Side-chain replacements in a minibinder against a Bacteroides TIGR02646 family protein

The target was a TIGR02646 family protein from Bacteroides.

Target sequence: MKKIDKDLAVIPPSLVIGDDKLTHQRRLELIAKKHYINEAPYNDRYKTDDIRDRLVRIYNNKCAFCEQKVEQYHIEHFRPKQIYYWLAYSWDNLLLACHYCNNYKGINFAIKGKRAKCPNTKDLKNINTISSSKYNLQEQPKLINPEQSDPSPYLIFEKDGKITSDNDDYKYTIDICRIDRKYLNDGRKKHY

Starting binder sequence: LADKKFKSAKDAFEFVKKYVEENLSPEKQKWYKRLLELAMEEADSDEHAIHIIRDLLKKALKE

Structure prediction before any mutation:
């Protein structure tokens, strides 16, 4: 895990807010339903080429959590779309992740503060940045977002390739994404 | 089984809990039970919880 620089001021075209924008229409439909829909056309709206290509560039084709080169990448949600259905198509909520980190993470998203609720539909103008600008302070998530903080001071790399931390939030993140799994430890041993 | 209709979040919870207890390893049972509890605690409504739990069932059927 290392610091990722994402420009939140430059929104992928498919995520631009507007009444005539397809992705925004699908977002409004999920909000009206009050849950995420894991079927077409909803489950492909965050996987458009403009989003994918930009995430691949930003992450250098590597997983946000384990840094493995991604051959079967997933566009992952920092805040799980199943709980935070109104953030399913939010730019600051989309990461590049490998299949294993995506699968182990699931909908795990422990917080230390108060869970955010779906906003009023009149209050969606900042939906592409609200996760980082508002919810991080309110919720105090245990899952580390490498786009929002530099992980390097908190990660301990051992000569046997193990990754650990003395920080409780980094411990949670390593455990939930299983970044300490043997395959990854063996890979780090070669480089660290 | 993936198409099963649930009358309530509680029914969905108990169904998937029983399924994972009967069919999955102890490690996977712990993972699914934690997420089933999260779904009940954090969903906005009974319908929201049902949809989270249905997605968990779909995942569990592929294990």
């Amino acid at each position: 895990m290392k610091k990722i620089d994402k420009d939140l001021a430059v929104i992928p075209p498919s995520l631009v807010i507007g009444d005539d924008k397809l992705t925004h229409q699908r977002r409004l439909e999920l909000i009206a339903k009050k849950h995420y829909i894991n079927e077409a056309p909803y489950n492909d709206r965050y996987k458009t080429d403009d989003i994918r290509d930009r995430l691949v560039r930003i992450y250098n084709n590597k997983c946000a959590f384990c840094e493995q080169k991604v051959e079967q990448y997933h566009i992952e949600h920092f805040r799980p779309k199943q709980i935070y259905y109104w953030l399913a198509y939010s730019w600051d909520n989309l990461l590049l992740a490998c299949h294993y980190c995506n699968n182990y993470k699931g909908i795990n998203f422990a917080i230390k503060g108060k869970r955010a609720k779906c906003p009023n539909t009149k209050d969606l103008k900042n939906i592409n940045t609200i996760s980082s600008s508002k919810y991080n302070l309110q919720e105090q998530p245990k899952l580390i977002n490498p786009e929002q903080s530099d992980p390097s001071p908190y990660l301990i790399f051992e000569k046997d390739g193990k990754i650990t931390s003395d920080n409780d939030d980094y411990k949670y993140t390593i455990d939930i994404c299983r970044i300490d799994r043997k395959y990854l430890n063996d890979g780090r041993k070669k480089h660290y | 089984l993936a198409d099963k209709k649930f009358k309530s979040a509680k029914d969905a919870f108990e169904f998937v809990k029983k399924y994972v207890e009967e069919n999955l390893s102890p490690e996977k049972q712990k993972w699914y039970k934690r997420l089933l509890e999260l779904a009940m605690e954090e969903a906005d409504s009974d319908e929201h919880a049902i949809h989270i739990i249905r997605d968990l069932l779909k995942k569990a059927l592929k294990e």

All structures and effects on binding were computed by a predictive model, and none was measured.

The first trial made L35F in binder helix 2, where leucine lay against target I107 and N108. The replacement was predicted to benefit binding and became the running best. Phenylalanine covered target G106 and I107, while binder W31 traded a backbone hydrogen bond for packing at target Y104. The larger ring may have fitted this loop better than leucine.

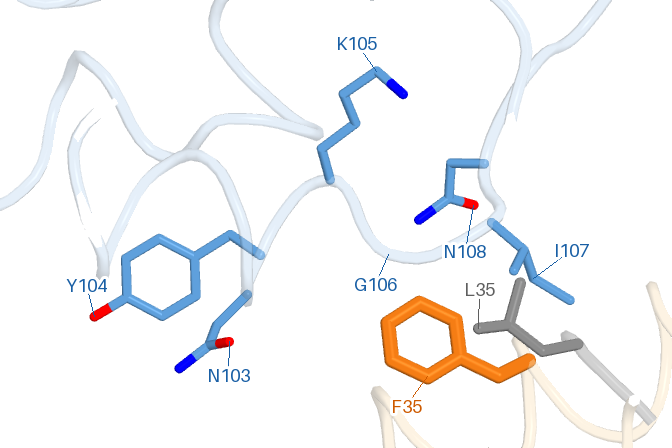
L35F beside target G106, I107 and N108, with the old side chain gray, the new one orange and target residues blue. These views use one predicted model apiece and draw its polar contacts as dashes; some don't hold up in repeat predictions, and the text doesn't count them.

D55E lengthened a helix 3 side chain that rested on target N38. Predicted recognition of the target was far poorer than in the running best. Glutamate added a hydrogen bond to N38, but binder K58 lost its bond to that residue's backbone. Since the charge was unchanged, the extra length was the likely cause.

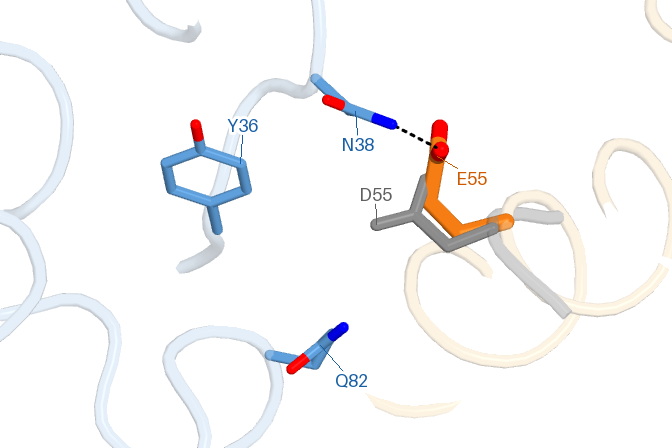
D55E with target Y36, N38 and Q82.

R34W+D44G replaced a helix 2 arginine that grazed target N108 and a loop aspartate that formed a salt bridge with target R115. The change severely hurt modelled binding. Tryptophan hydrogen-bonded to N108, whereas glycine held no lasting contact. The lost charge pair, a looser loop or the bulky indole could each have contributed.

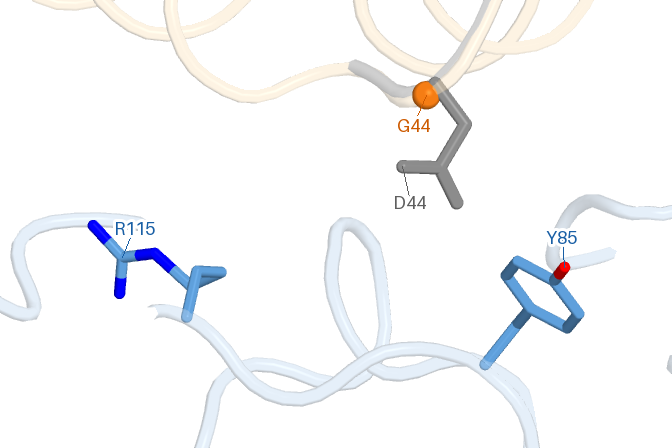
D44G with target Y85 and R115.

In E42W+L56F, the helix 2 glutamate had touched target I83 and paired with target R115, while the helix 3 leucine had no stable contact. The variant was predicted to bind better and became the running best. W42 lay against target I83, N108, F109, A110 and R115, and F56 reached target I107. Both rings plausibly buried more nonpolar surface, although their contributions were not separated.

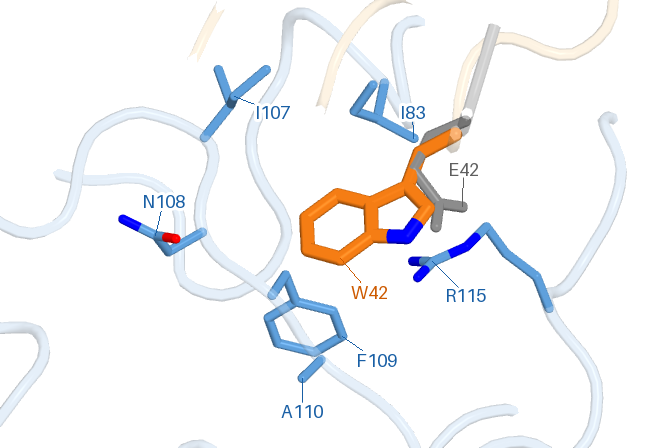
E42W with target I83, N108, F109, A110 and R115.

D44I+K58W altered the loop aspartate, now only brushing target Y85 and K117, and a helix 3 lysine salt-bridged to target E39. The pair was harmful to predicted binding. Isoleucine settled against Y85, but tryptophan scarcely reached target N38, and binder F35 lost target I107. The new packing may not have repaid these losses, including the salt bridge.

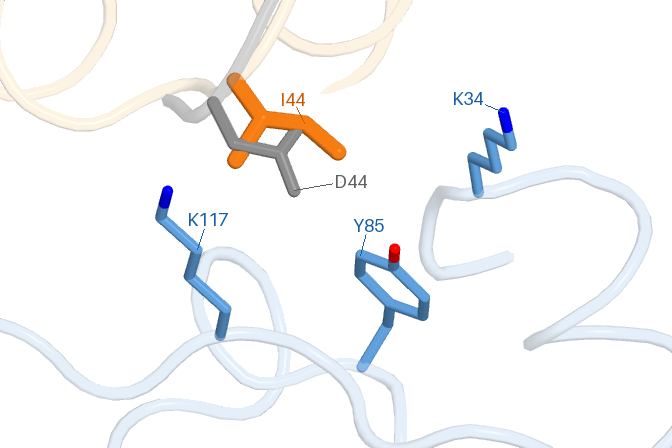
D44I with target K34, Y85 and K117.

F35Y+D55V changed the ring lying along target K105, G106 and I107 and an aspartate at the fringe of target Y36 and N38. Computed recognition fell far below that of the running best. Tyrosine bonded to the backbone of target Y104 but gave up the earlier packing, valine only skimmed target N38 and Q82, and binder W31 left target N103. The hydroxyl may have displaced the ring, though removal of the aspartate could equally have been responsible.

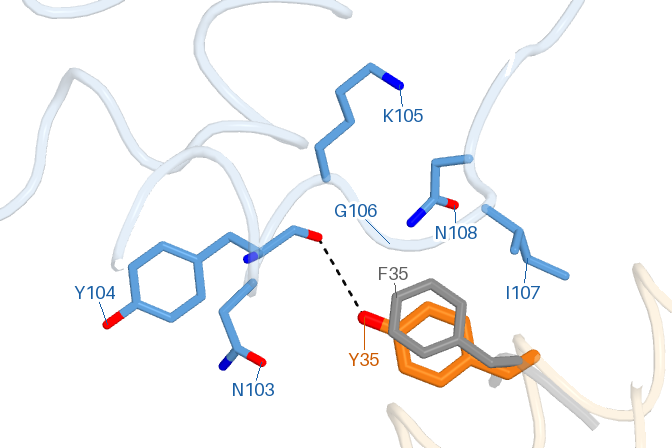
F35Y along target N103 to N108.

H51N+K58R acted on helix 3, where histidine packed against and hydrogen-bonded to target H35, and lysine paired with target E39. The change greatly weakened predicted binding. Both new residues kept those interactions, and binder W31 lost its backbone bond to target N103 while gaining contact with target Y104. The contacts did not explain so large a loss.

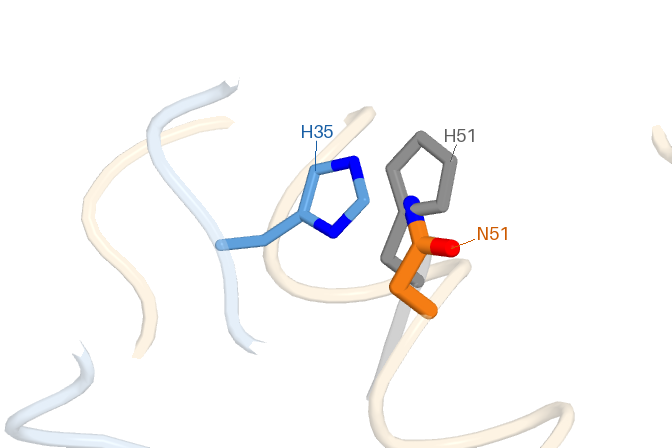
H51N with target H35.

L38F+D44E enlarged a helix 2 leucine seated on target I107 and N108, along with the loop aspartate near target Y85 and K117. Against the running best, the variant was predicted to be far worse. Phenylalanine kept the same partners and glutamate hydrogen-bonded to Y85, but binder W42 lost N108. Crowding between rings one helical turn apart was a possible cause.

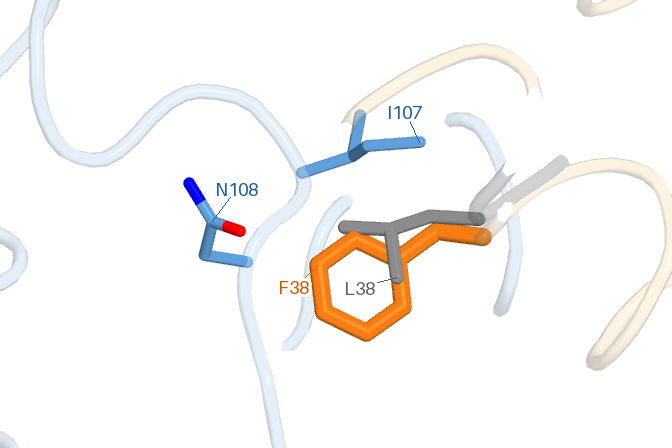
L38F with target I107 and N108.

W31L+K59S removed a helix 2 tryptophan that rested on target N103 and bonded to its backbone, and a helix 3 lysine that just reached the same residue. This was very harmful to modelled binding. Leucine met target Y104, serine grazed target N38, and binder E27 gained a salt bridge to target R178. However, binder F35 and F56 lost target G106 and I107, respectively, suggesting that the indole had helped seat the other rings.

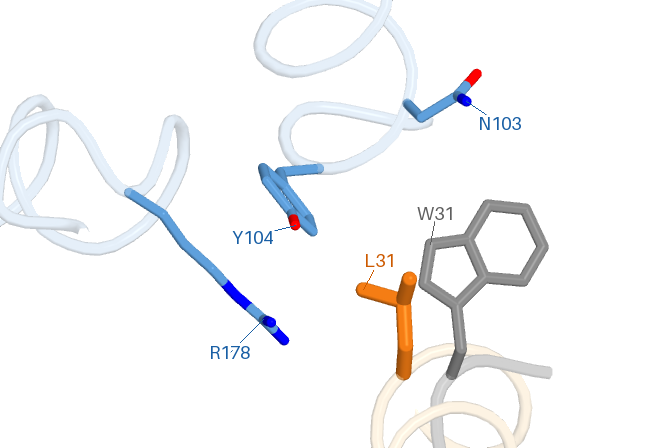
W31L with target N103, Y104 and R178.

I52L+F56Q changed the helix 3 residues contacting target Q82 and I107, respectively. Predicted recognition was much poorer than in the running best. Leucine kept Q82 and added target I83, but glutamine found no steady partner, and binder W31 lost target N103. Uncovering the nonpolar I107 was a plausible cost, although the altered branching at position 52 could also have mattered.

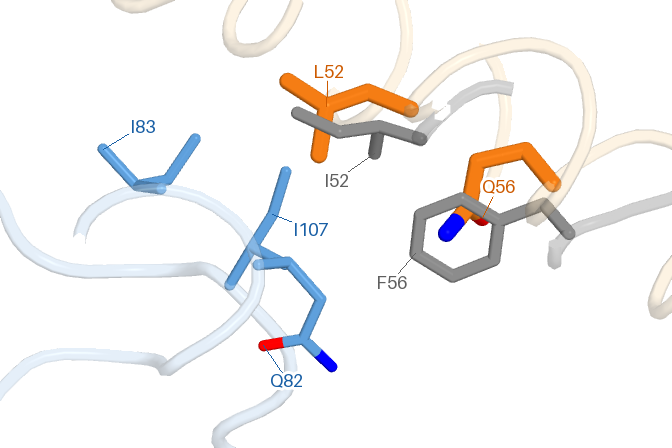
I52L+F56Q with target Q82, I83 and I107.

A39G+I52R replaced a helix 2 alanine in marginal contact with target I107 and the isoleucine on target Q82. The change badly hurt predicted binding. The binder could not be placed with confidence, so no new contacts could be assigned. Glycine may have destabilized the helix, or the long, charged arginine may not have fitted.

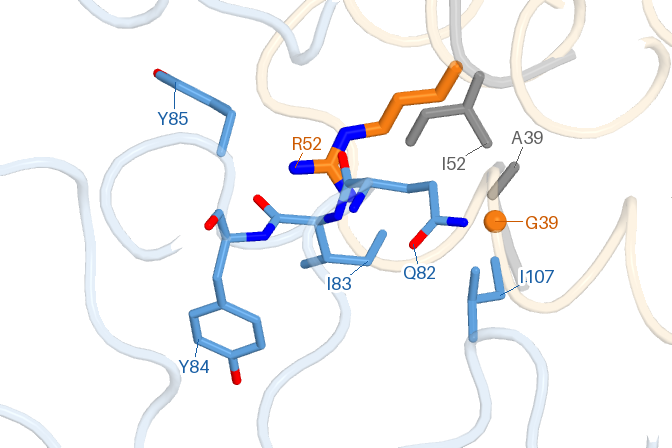
A39G+I52R laid onto the earlier design's pose, with target Q82, I83, Y84, Y85 and I107.

H48N+H51R exchanged both helix 3 histidines adjoining target H35; binder H48 also touched target I83 and Y85 and bonded to the backbone of target Q82. Relative to the running best, computed binding was far worse. Both replacements preserved the hydrogen bonds and the contact with H35, but asparagine missed I83 and Y85. Binder W31 and F35 also lost target N103 and I107, respectively. Hydrogen bonding alone apparently could not substitute for the rings' packing.

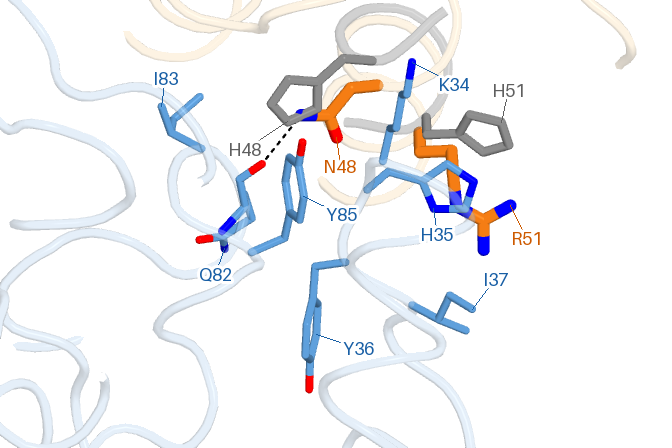
H48N+H51R with target H35, Q82, I83 and Y85.

D44L alone replaced the loop aspartate bordering target Y85 and K117. It was essentially inconsequential for predicted binding and was not kept. Leucine lay against target Y85, W86 and K117, so extra contact at this edge seemed to be worth little. This also cast suspicion on the partner replacements in the earlier pairs involving D44.

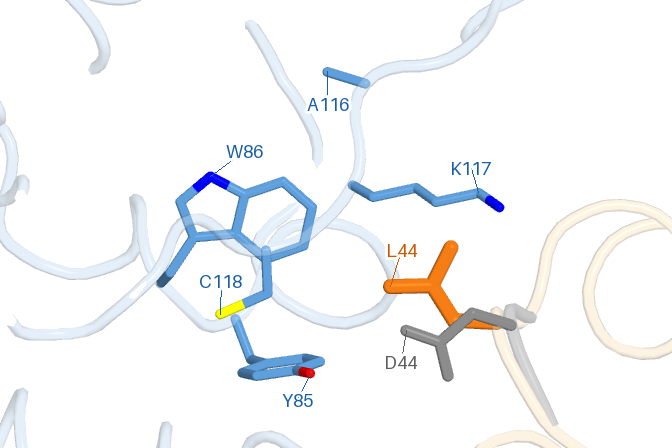
D44L with target Y85, W86 and K117.

F35Q+L61A replaced the ring on target K105, G106 and I107 and a helix 3 leucine with no persistent target contact. Predicted recognition improved, and the variant became the running best. Glutamine hydrogen-bonded to the backbone of I107, while alanine stayed off the target. Binder W31 moved from target N103 to lie on G106 and bond to the backbone of target Y104, and binder E27 paired with target R178. A flexible amide may have suited the loop's exposed backbone, but its effect was not isolated from L61A.

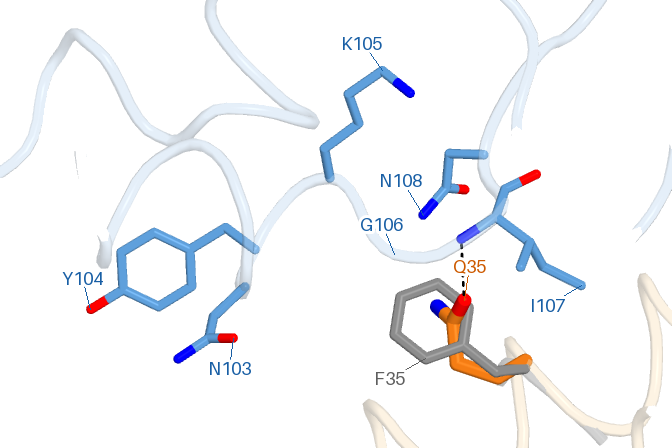
F35Q along target N103 to N108.

L38A+D55S shortened the leucine on target I107 and N108 and the aspartate lightly touching target N38. The change hurt modelled binding. Alanine retained only I107, serine had no lasting contact, and binder W31 lost target G106. A new salt bridge from binder R34 to target D175 apparently did not make up for the reduced packing.

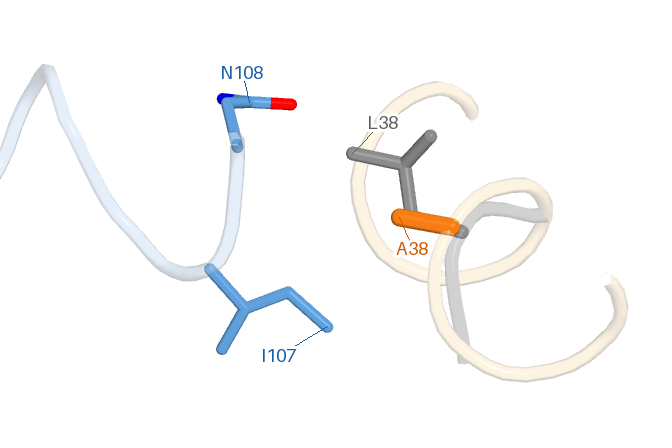
L38A with target I107 and N108.

D44S removed the charge from the loop residue that now only grazed target Y85. The variant was predicted to be about equivalent to the running best and was not carried forward. Serine stayed at the margin of Y85, and binder K59 gained a hydrogen bond to target N103. The charge at position 44 therefore seemed dispensable in this design.

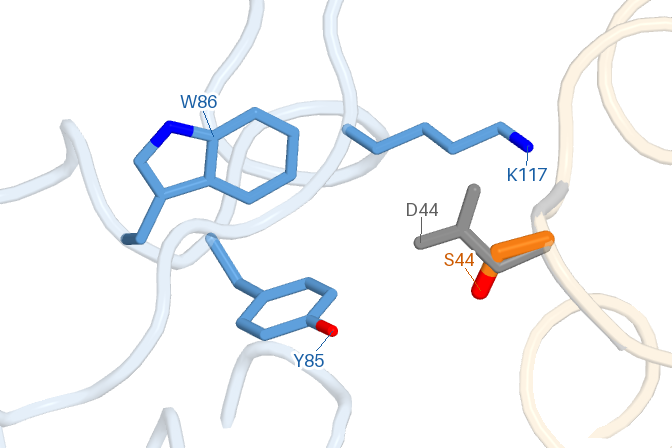
D44S with target Y85, W86 and K117.

The best design overall carried L35Q+E42W+L56F+L61A. It was predicted to bind far better than the starting design, and its interface was modelled with confidence.

Final binder sequence: LADKKFKSAKDAFEFVKKYVEENLSPEKQKWYKRQLELAMEWADSDEHAIHIIRDFLKKAAKE

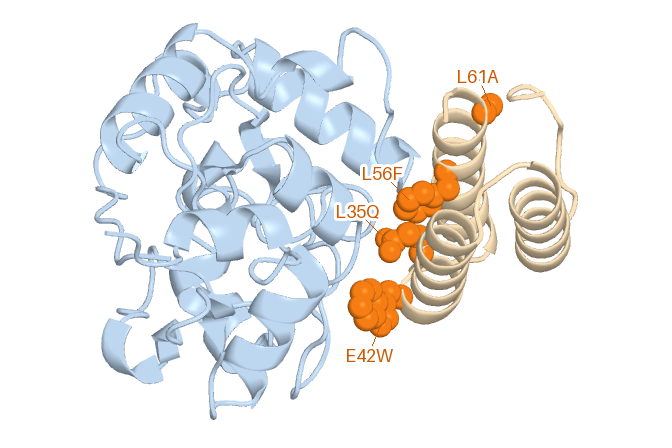
The whole final complex, with the target pale blue, the binder pale orange and side chains that differ from the start as orange spheres.

The predictions favored a binder that combined broad packing around target I83 and I107 with hydrogen bonds to the target's backbone. On binder helix 2, this meant a large aromatic at 42 spanning target I83, F109 and R115, leucine at 38 on target I107 and N108, and tryptophan at 31 and glutamine at 35 bonding to the backbone of target Y104 and I107. Binder E27 supplied an acid for target R178. On helix 3, they favored histidines at 48 and 51 against target H35, isoleucine at 52 on target Q82, and phenylalanine at 56 on target I107. Binder position 44 accepted acidic, small polar or nonpolar side chains.

The predictions disfavored lengthening binder D55 to glutamate. On the less direct evidence of paired replacements, they also disfavored removing the binder's rings at 31, 48, 51 or 56, resizing its L38, and introducing tyrosine at 35, glycine at 39 or arginine at 52. An added hydrogen bond or salt bridge did not by itself ensure better predicted binding.